# Side-chain requirements of a nanobody interface with Rhizobium RepC

A phenylalanine on a helix of RepC, the replication initiation protein of Rhizobium, is the most distinctive residue of the site examined here. Acidic residues precede it in the sequence, and nearby helices supply further nonpolar side chains. The binder was a 113-residue nanobody. All structures and binding effects described here were computed, and none is an experimental observation.

Target sequence, possibly a single domain: SLNAGDLGTACPDAMEFIGDVRSDRDLIMGVSRMRGAFGVSASGWEEATREIGALCASATLVYVVQMQTRPAPGSDPIKNAGGYFRAMVRLIKAGQVDLPREIFKMKTVHL

Starting nanobody: QVQLQESGGGLVQAGGSLRLSCAASGNTSSIRAMGWYRQAPGKEREFVAAISRSLLALYADSVKGRFTISRDNAKNTVYLQMNSLKPEDTAVYYCASTDKKYWGQGTQVTVSS

The two are predicted to dock like this:
């Protein structure tokens, strides 16, 4: 499952931009505040939170920003974070991406 | 408490360059990522660039390739090198922590055609 602590380990670079996060609520508030800087419009953010929930949308955006700033070995760079975010939301809603699993993989990369 | 002070704004012709500085003072250990936002008259404040303590940078699409953000952690100072300036870059530029807890007073950048 998703939680703020796992994101701090998996996505340390992206989480730097969010600020102090002590709870899932802090994560959601921080990401919502930063979504524009991460390249996500207000309407795109609203749609994502409606489709996959605020916590999952927040974790997705943090994941995308982490991959953009420090990609996993062998992955292509992300050039358009907003577009990638929207695509990820669609895949998560369709059950084609298991976000908790992808975040877990990132935890082992940063050890 | 943290204070942020911008400097380096001014009037410049299109195509020119300016370098903005933002010096942080006070309880600077509480600051994480820092960045620049700008606000043109009659428009909402918009993100320009941000940089983490580990020197990873983010840029708005409108400034990529023209602006470079940098950071000197020892001096608690963040810089924005602005090249190839355009009239649409005219705005008040604010330094801020990315959690938006701390803001500078702003520095005017005016780009004439």
């Amino acid at each position: 499952s998703l939680n703020a602590g796992d994101l701090g380990t998996a996505c340390p670079d992206a989480m730097e931009f969010i600020g102090d996060v002590r709870s899932d609520r802090d994560l959601i508030m921080g990401v919502s505040r930063m979504r524009g800087a991460f390249g996500v419009s207000a309407s795109g953010w609203e749609e994502a939170t409606r489709e996959i929930g605020a916590l999952c949308a927040s974790a997705t955006l943090v994941y995308v920003v982490q991959m953009q700033t420090r990609p996993a070995p062998g992955s292509d760079p992300i050039k358009n974070a907003g577009g990638y975010f929207r695509a990820m939301v669609r895949l998560i809603k369709a059950g084609q991406v298991d976000l908790p699993r992808e975040i877990f993989k990132m935890k082992t990369v940063h050890l | 408490q943290v204070q942020l002070q911008e400097s380096g704004g001014g009037l410049v012709q299109a195509g020119g360059s300016l370098r903005l500085s933002c010096a942080a003072s006070g309880n600077t250990s509480s600051i994480r990522a820092m960045g620049w936002y700008r606000q043109a008259p009659g428009k909402e404040r918009e993100f320009v660039a941000a940089i983490s303590r580990s020197l990873l940078a983010l840029y708005a699409d409108s400034v990529k390739g023209r602006f470079t953000i940098s950071r000197d952690n020892a001096k608690n100072t963040v810089y924005l090198q602005m090249n190839s300036l355009k009239p649409e870059d005219t705005a008040v530029y604010y330094c801020a922590s990315t959690d938006k807890k701390y803001w500078g007073q702003g520095t005017q950048v005016t780009v004439s055609s």

Numbering runs sequentially along each chain rather than following an antibody scheme. In the starting model, the phenylalanine, target F17, was contacted by binder A33 in CDR1, A50, S52 and L58 in CDR2, and T98 in CDR3. Binder R32 and R53 formed salt bridges with target D20 and E16, respectively. Each trial was compared with the template, the best design up to that point, and all substitutions were in the binder.

## 1. I51F+L56R

I51F+L56R ranked lower than the starting template. Position 51 only grazed target F17 with either side chain. L56 had rested on target D13, whereas arginine lay against target R70, suggesting repulsion between like charges. Binder R32 also lost contact with target G19, and neither CDR2 substitution was tested alone.

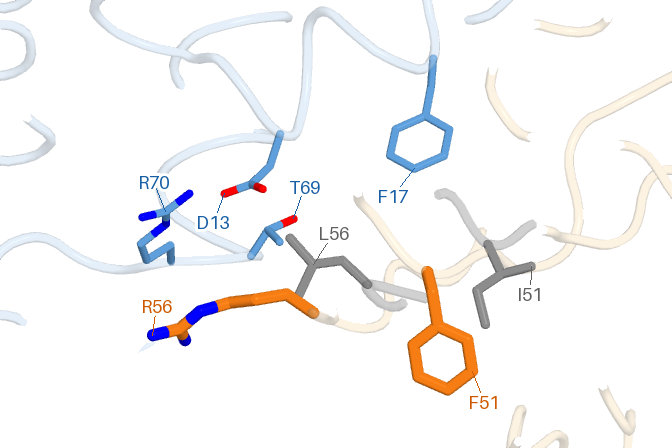
L56R and I51F near target D13, F17, T69 and R70, with old side chains gray, new ones orange and target residues blue. Each close-up shows one of several predicted models, with close polar atoms joined by dashes; the text goes by what most predictions agree on, which may be fewer bonds.

## 2. S52T+R53Y+L58N+K100L

Predicted affinity decreased with S52T+R53Y+L58N+K100L. Y53 kept a backbone hydrogen bond to target E16 but lost the salt bridge. N58 gained a hydrogen bond to the backbone of target A37, though it placed a polar amide against target F17 and F38, a possible cost. T52 and L100 kept their predecessors' contacts.

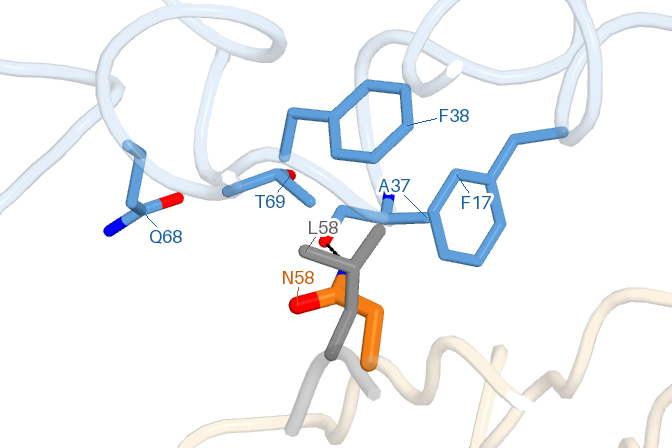
L58N with target F17, A37 and F38.

## 3. A33S+S52N+S54A+L58F

A33S+S52N+S54A+L58F left the ranking essentially unchanged and was not retained. F58 preserved leucine's contacts with target F17 and F38 and also reached V65, while N52 added a hydrogen bond to the backbone of target D13. S33 stayed on target F17, and A54 remained peripheral. Gains and costs may have cancelled.

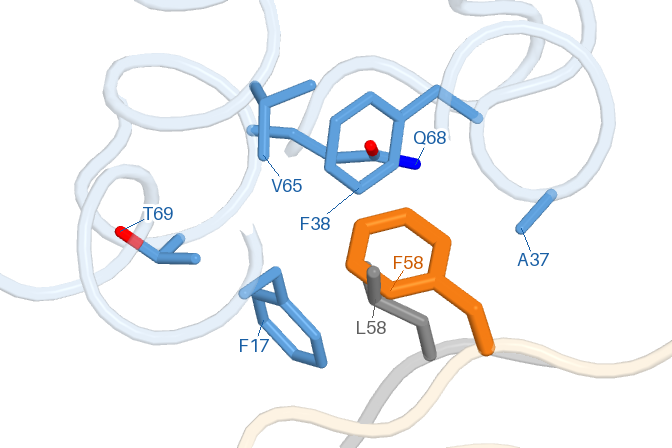
L58F with target F17, F38 and V65.

## 4. D99E

D99E, in CDR3, had no appreciable effect on predicted affinity, so aspartate stayed. The longer residue lay against target G19 and gave up a backbone hydrogen bond to target R33. Binder T98 also lost its hydrogen bond to the backbone of target F17, so neither bond appeared essential here.

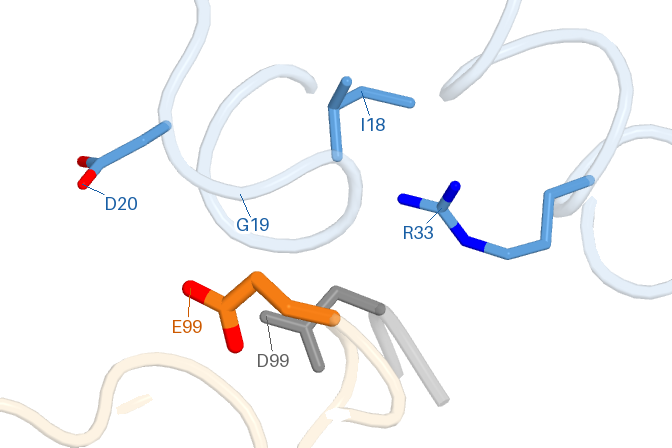
D99E with target G19, D20 and R33.

## 5. L56P

By the model, L56P was far less likely to bind. Leucine had contacted target D13, but the variant could not be placed reliably on RepC. Proline lacks an amide hydrogen and restricts backbone angles, so it may have distorted this part of CDR2.

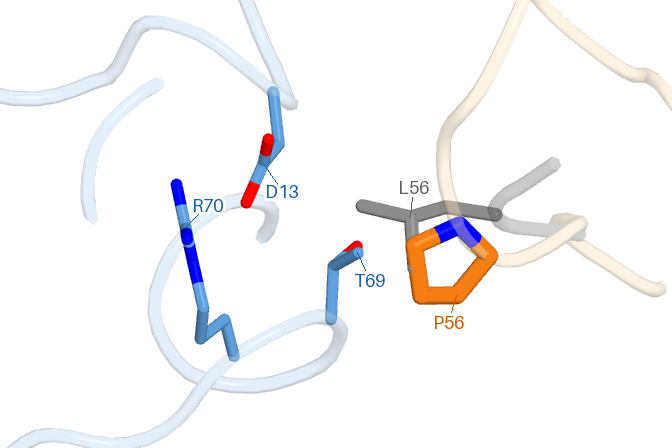
L56P near target D13, T69 and R70.

## 6. R53F

R53F ranked level with the template and was not adopted. Phenylalanine made little contact with target E16, losing arginine's salt bridge and backbone hydrogen bond. Binder S52 and S54 formed new hydrogen bonds to that glutamate, which plausibly compensated.

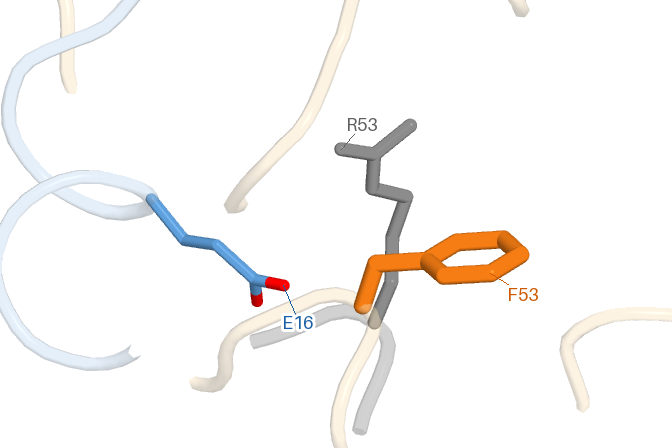
R53F beside target E16.

## 7. A50E

A50E decreased predicted affinity. Both side chains lay against target F17, but glutamate brought a charge to a nonpolar ring and probably paid a penalty for shedding water. Binder T98 also lost its backbone-directed hydrogen bond to target F17 and gained contact with target I18.

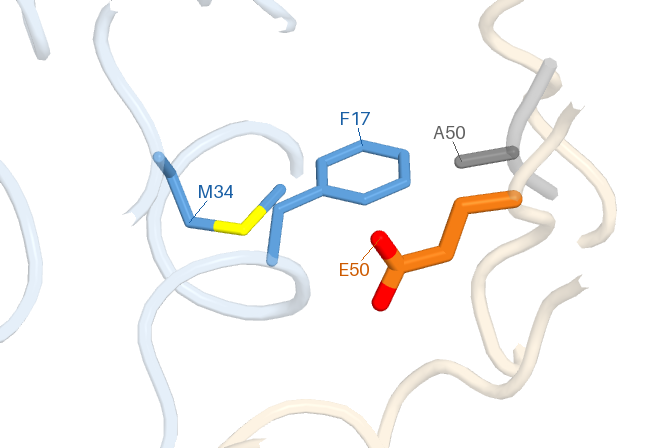
A50E with target F17 and M34.

## 8. L56Y

L56Y ranked higher and became the template. Where leucine had contacted target D13, tyrosine lay against target F17 and T69. Its broad, uncharged ring probably covered this surface more effectively, outweighing the loss of packing between binder S52 and target E16.

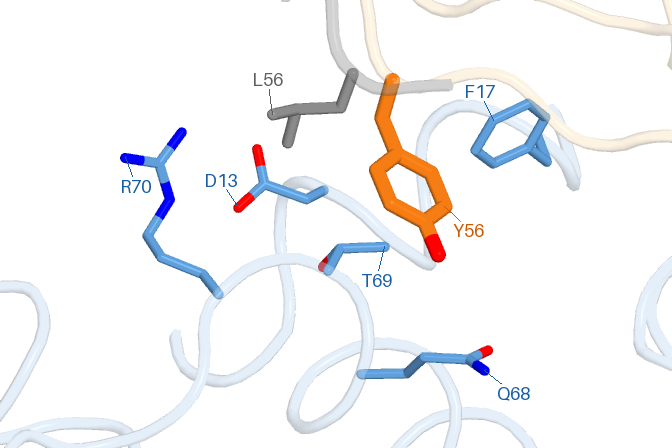
L56Y with target D13, F17, T69 and R70.

## 9. A50I+S52G+S54R+L58W

Predicted affinity increased with A50I+S52G+S54R+L58W, and all four substitutions were carried forward. W58 kept leucine's contacts with target F17 and F38, extended to V65, Q68 and A81, and hydrogen-bonded to the backbone of A37. I50 presented more nonpolar surface to target F17, while G52 largely withdrew from it.

Unlike serine, R54 engaged the backbone of target P12 and formed a salt bridge with target D13, although it approached the like-charged R70. Binder Y56 shifted from target F17 toward D13 and R70. Improved packing was a plausible explanation, but no single contribution was isolated.

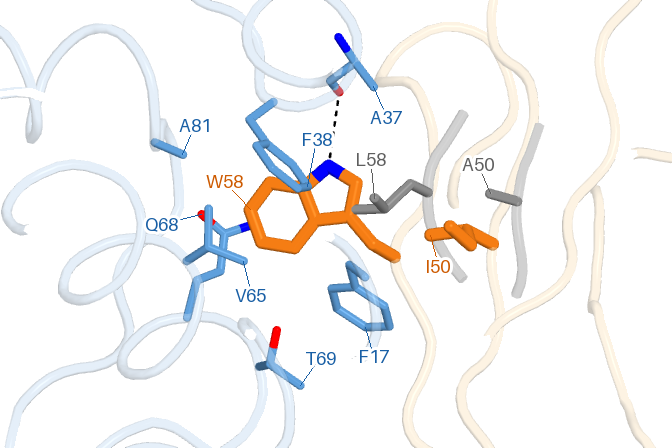
L58W and A50I with target F17, A37, F38, V65, Q68 and A81.

## 10. R54N+A57I+D99W+K100E

The variant carrying R54N+A57I+D99W+K100E ranked lower. N54 replaced the salt bridge to target D13 with a hydrogen bond, E100 lost lysine's contact with target R33, and I57 stayed marginal. W99 spread across target G19, D26, M29, G30 and R33, but binder A33 and T98 loosened their hold on target F17. Wider coverage apparently did not offset the losses.

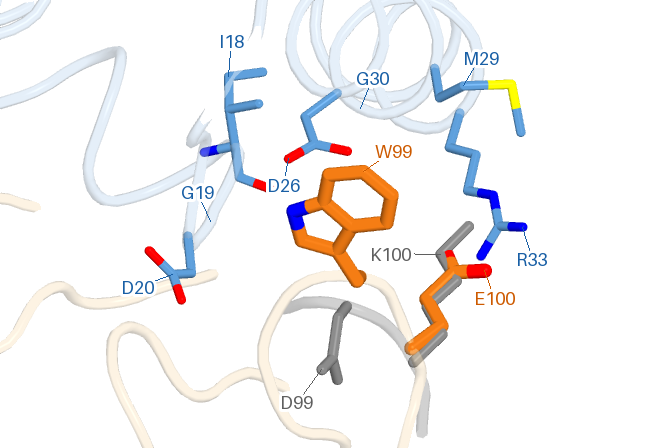
D99W and K100E with target G19, D26, M29, G30 and R33.

## 11. T98V+D99F

T98V+D99F made binding less likely, by the model. Valine resembles threonine in shape but lacks the hydroxyl, and it packed on target F17 without the hydrogen bond. F99 moved onto target G19 and D20, while binder R32 lost both, including its salt bridge. The ring may have displaced that arginine.

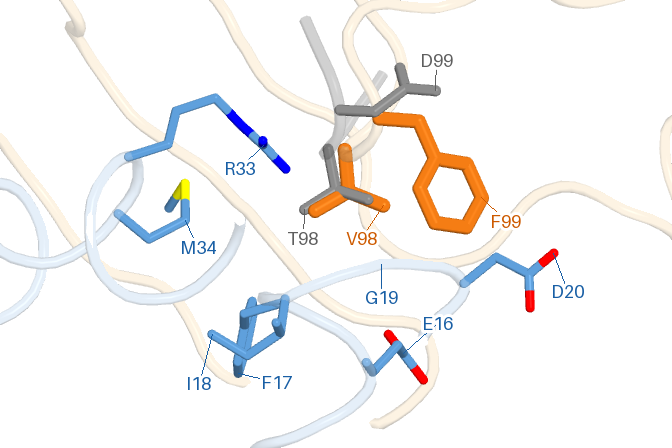
T98V and D99F with target F17, G19 and D20.

## 12. Y56T+W58N

With Y56T+W58N, predicted affinity decreased. T56 hydrogen-bonded to target D13 but no longer covered T69 or R70. N58 hydrogen-bonded to target Q68 and T69 but relinquished F38, V65 and A81. The new polar interactions seemed a poor exchange for the packing of two aromatic rings.

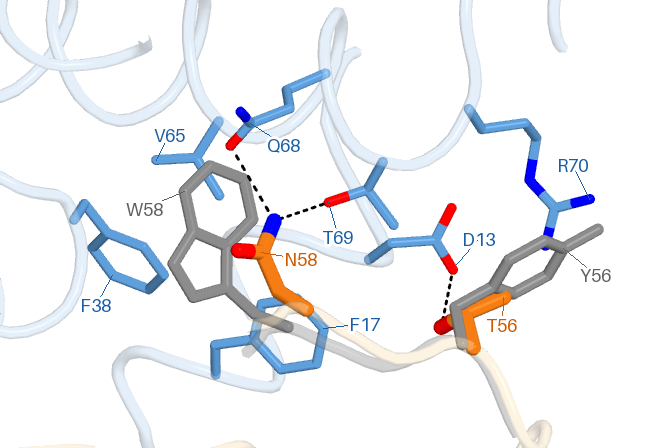
W58N and Y56T with target D13, F17, F38, V65, Q68, T69 and R70.

## 13. I51L

The ranking held steady with I51L, and isoleucine was kept. Both isomers only brushed target F17, consistent with a minor role at the interface. Binder A33 lost its contact with that ring at no evident cost.

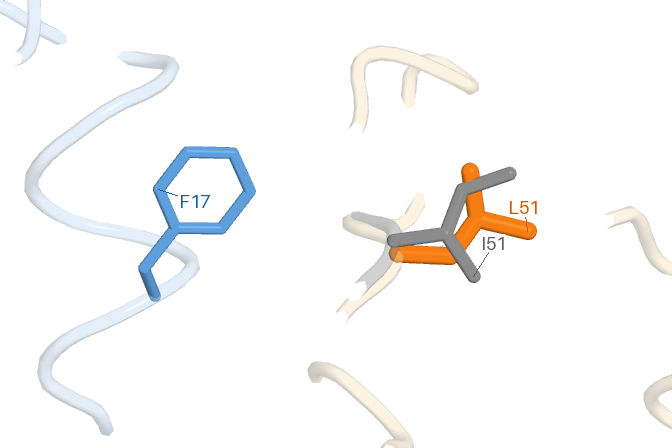
I51L near target F17.

## 14. A33R+G52R+R53N+D99W

A33R+G52R+R53N+D99W ranked far lower. No dependable binding pose emerged, so the new contacts could not be assessed. Binder positions 33 and 52 had held very small residues beside target F17, and arginines may have crowded that space. Effects of removing R53 from target E16 or enlarging D99 could not be separated.

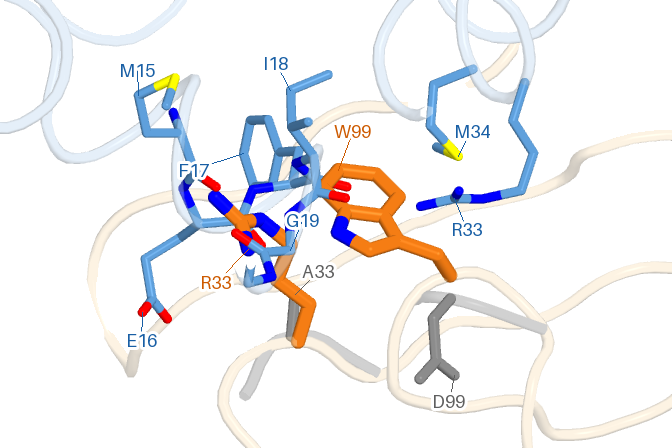
D99W and A33R, laid onto the template's pose, near target E16, F17, G19, D20 and R33.

## 15. R32E+I51P+R54S+T98S

Predicted affinity fell sharply with R32E+I51P+R54S+T98S. The model settled on no reliable complex. The substitutions removed the arginines paired with target D20 and D13, and E32 may have been repelled by D20. P51 could also have disturbed the strand entering CDR2, while S98 trimmed a residue that had bonded to target F17.

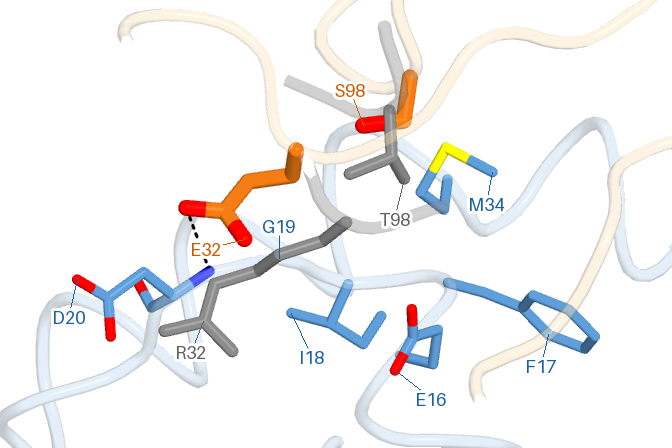
T98S and R32E near target F17, G19 and D20.

## 16. T98L

T98L alone ranked far below the template. Leucine packed on target F17 but could not hydrogen-bond to its backbone, and binder R53 lost its salt bridge to target E16. Each bond had been lost without penalty before, in trials 4 and 6, so leucine's extra bulk may have mattered too. The contacts did not fully explain so large a drop.

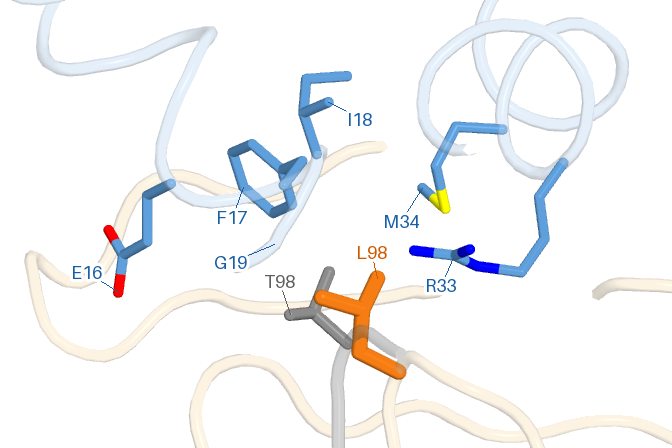
T98L with target E16, F17 and I18.

## 17. K100S

K100S was about as likely to bind as the template, by the model, and was not retained. Serine scarcely reached target R33, suggesting that lysine's contact with this like-charged residue had offered little. Binder T98 exchanged its hydrogen bond for packing on target F17, I18 and G19.

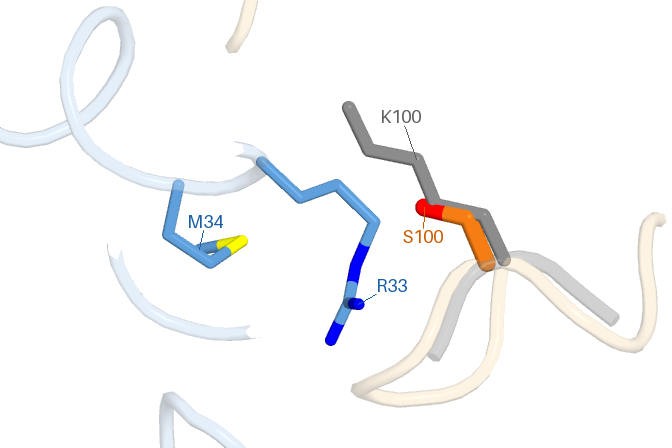
K100S with target R33 and M34.

## 18. R54K+Y56P+T98P+D99G

A large decrease in predicted affinity followed R54K+Y56P+T98P+D99G. K54 made no persistent target contact, and P56 lost tyrosine's packing on target D13, T69 and R70. P98 lay on target G19 without threonine's hydrogen bond, although G99 made a backbone bond to target R33. The prolines may have strained both loops, in keeping with trial 5.

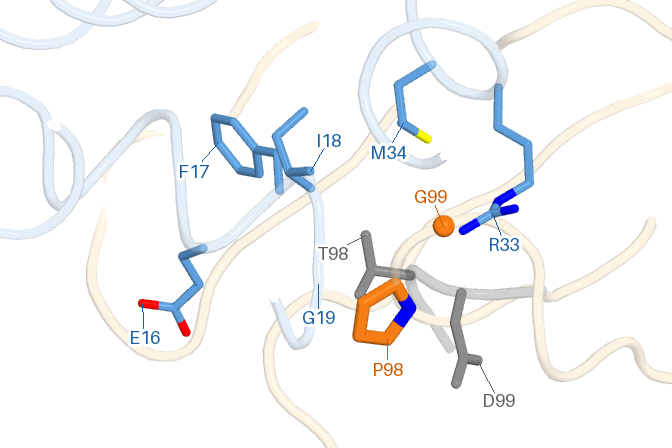
T98P and D99G with target F17, G19 and R33.

## 19. A57P+K100F

A57P+K100F increased predicted affinity and became the template. F100 kept lysine's contact with target R33 and added M34, offering an uncharged ring to the arginine and methionine side chains. P57, like alanine, hardly touched the target but may have stiffened CDR2. Binder T98 regained packing on target F17, while R54 lost its hydrogen bond to target P12. The two substitutions were not tested separately.

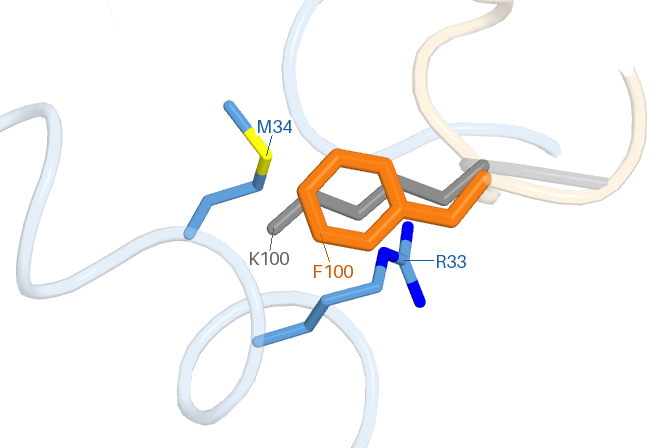
K100F with target R33 and M34.

## Final design and preferences of the site

The best design overall carried A50I+S52G+S54R+L56Y+A57P+L58W+K100F. It ranked far higher than the starting nanobody, and its interface was predicted with confidence.

Final sequence: QVQLQESGGGLVQAGGSLRLSCAASGNTSSIRAMGWYRQAPGKEREFVAIIGRRLYPWYADSVKGRFTISRDNAKNTVYLQMNSLKPEDTAVYYCASTDFKYWGQGTQVTVSS

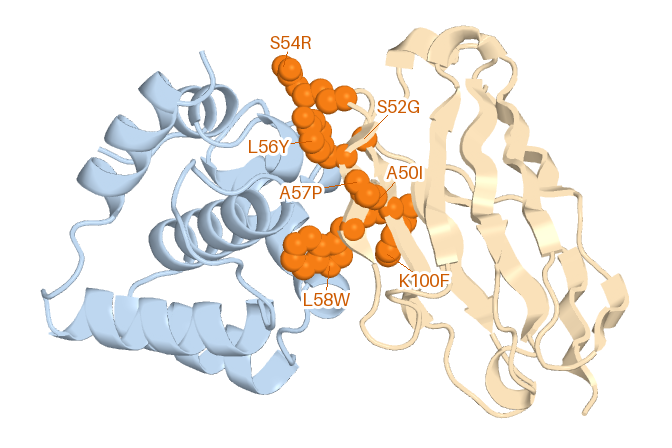
The final complex, with the target pale blue, the binder pale orange and side chains that differ from the start as orange spheres.

The predictions favored nonpolar and aromatic coverage of target F17 and its surroundings. Binder A33 and I50 lay against the ring, W58 extended from it to target F38, V65, Q68 and A81, and framework F47 rested on target A37. Y56 covered target D13, T69 and R70, and F100 covered target R33 and M34. Of these choices, only Y56 was shown to raise predicted affinity by itself.

The model also favored keeping the compact, polar T98 beside target F17. Arginines suited the acidic edge, with binder R32 paired to target D20 and R53 to target E16, although R53 was replaceable in the starting design. R54 ultimately retained only its packing on target P12.

The clearest features to avoid, according to the predictions, were a negative charge at binder position 50, proline at 56 and leucine at 98. Combined substitutions also argued against arginine at 33, 52 or 56, and against trading the aromatic rings at 56 and 58 for small polar side chains.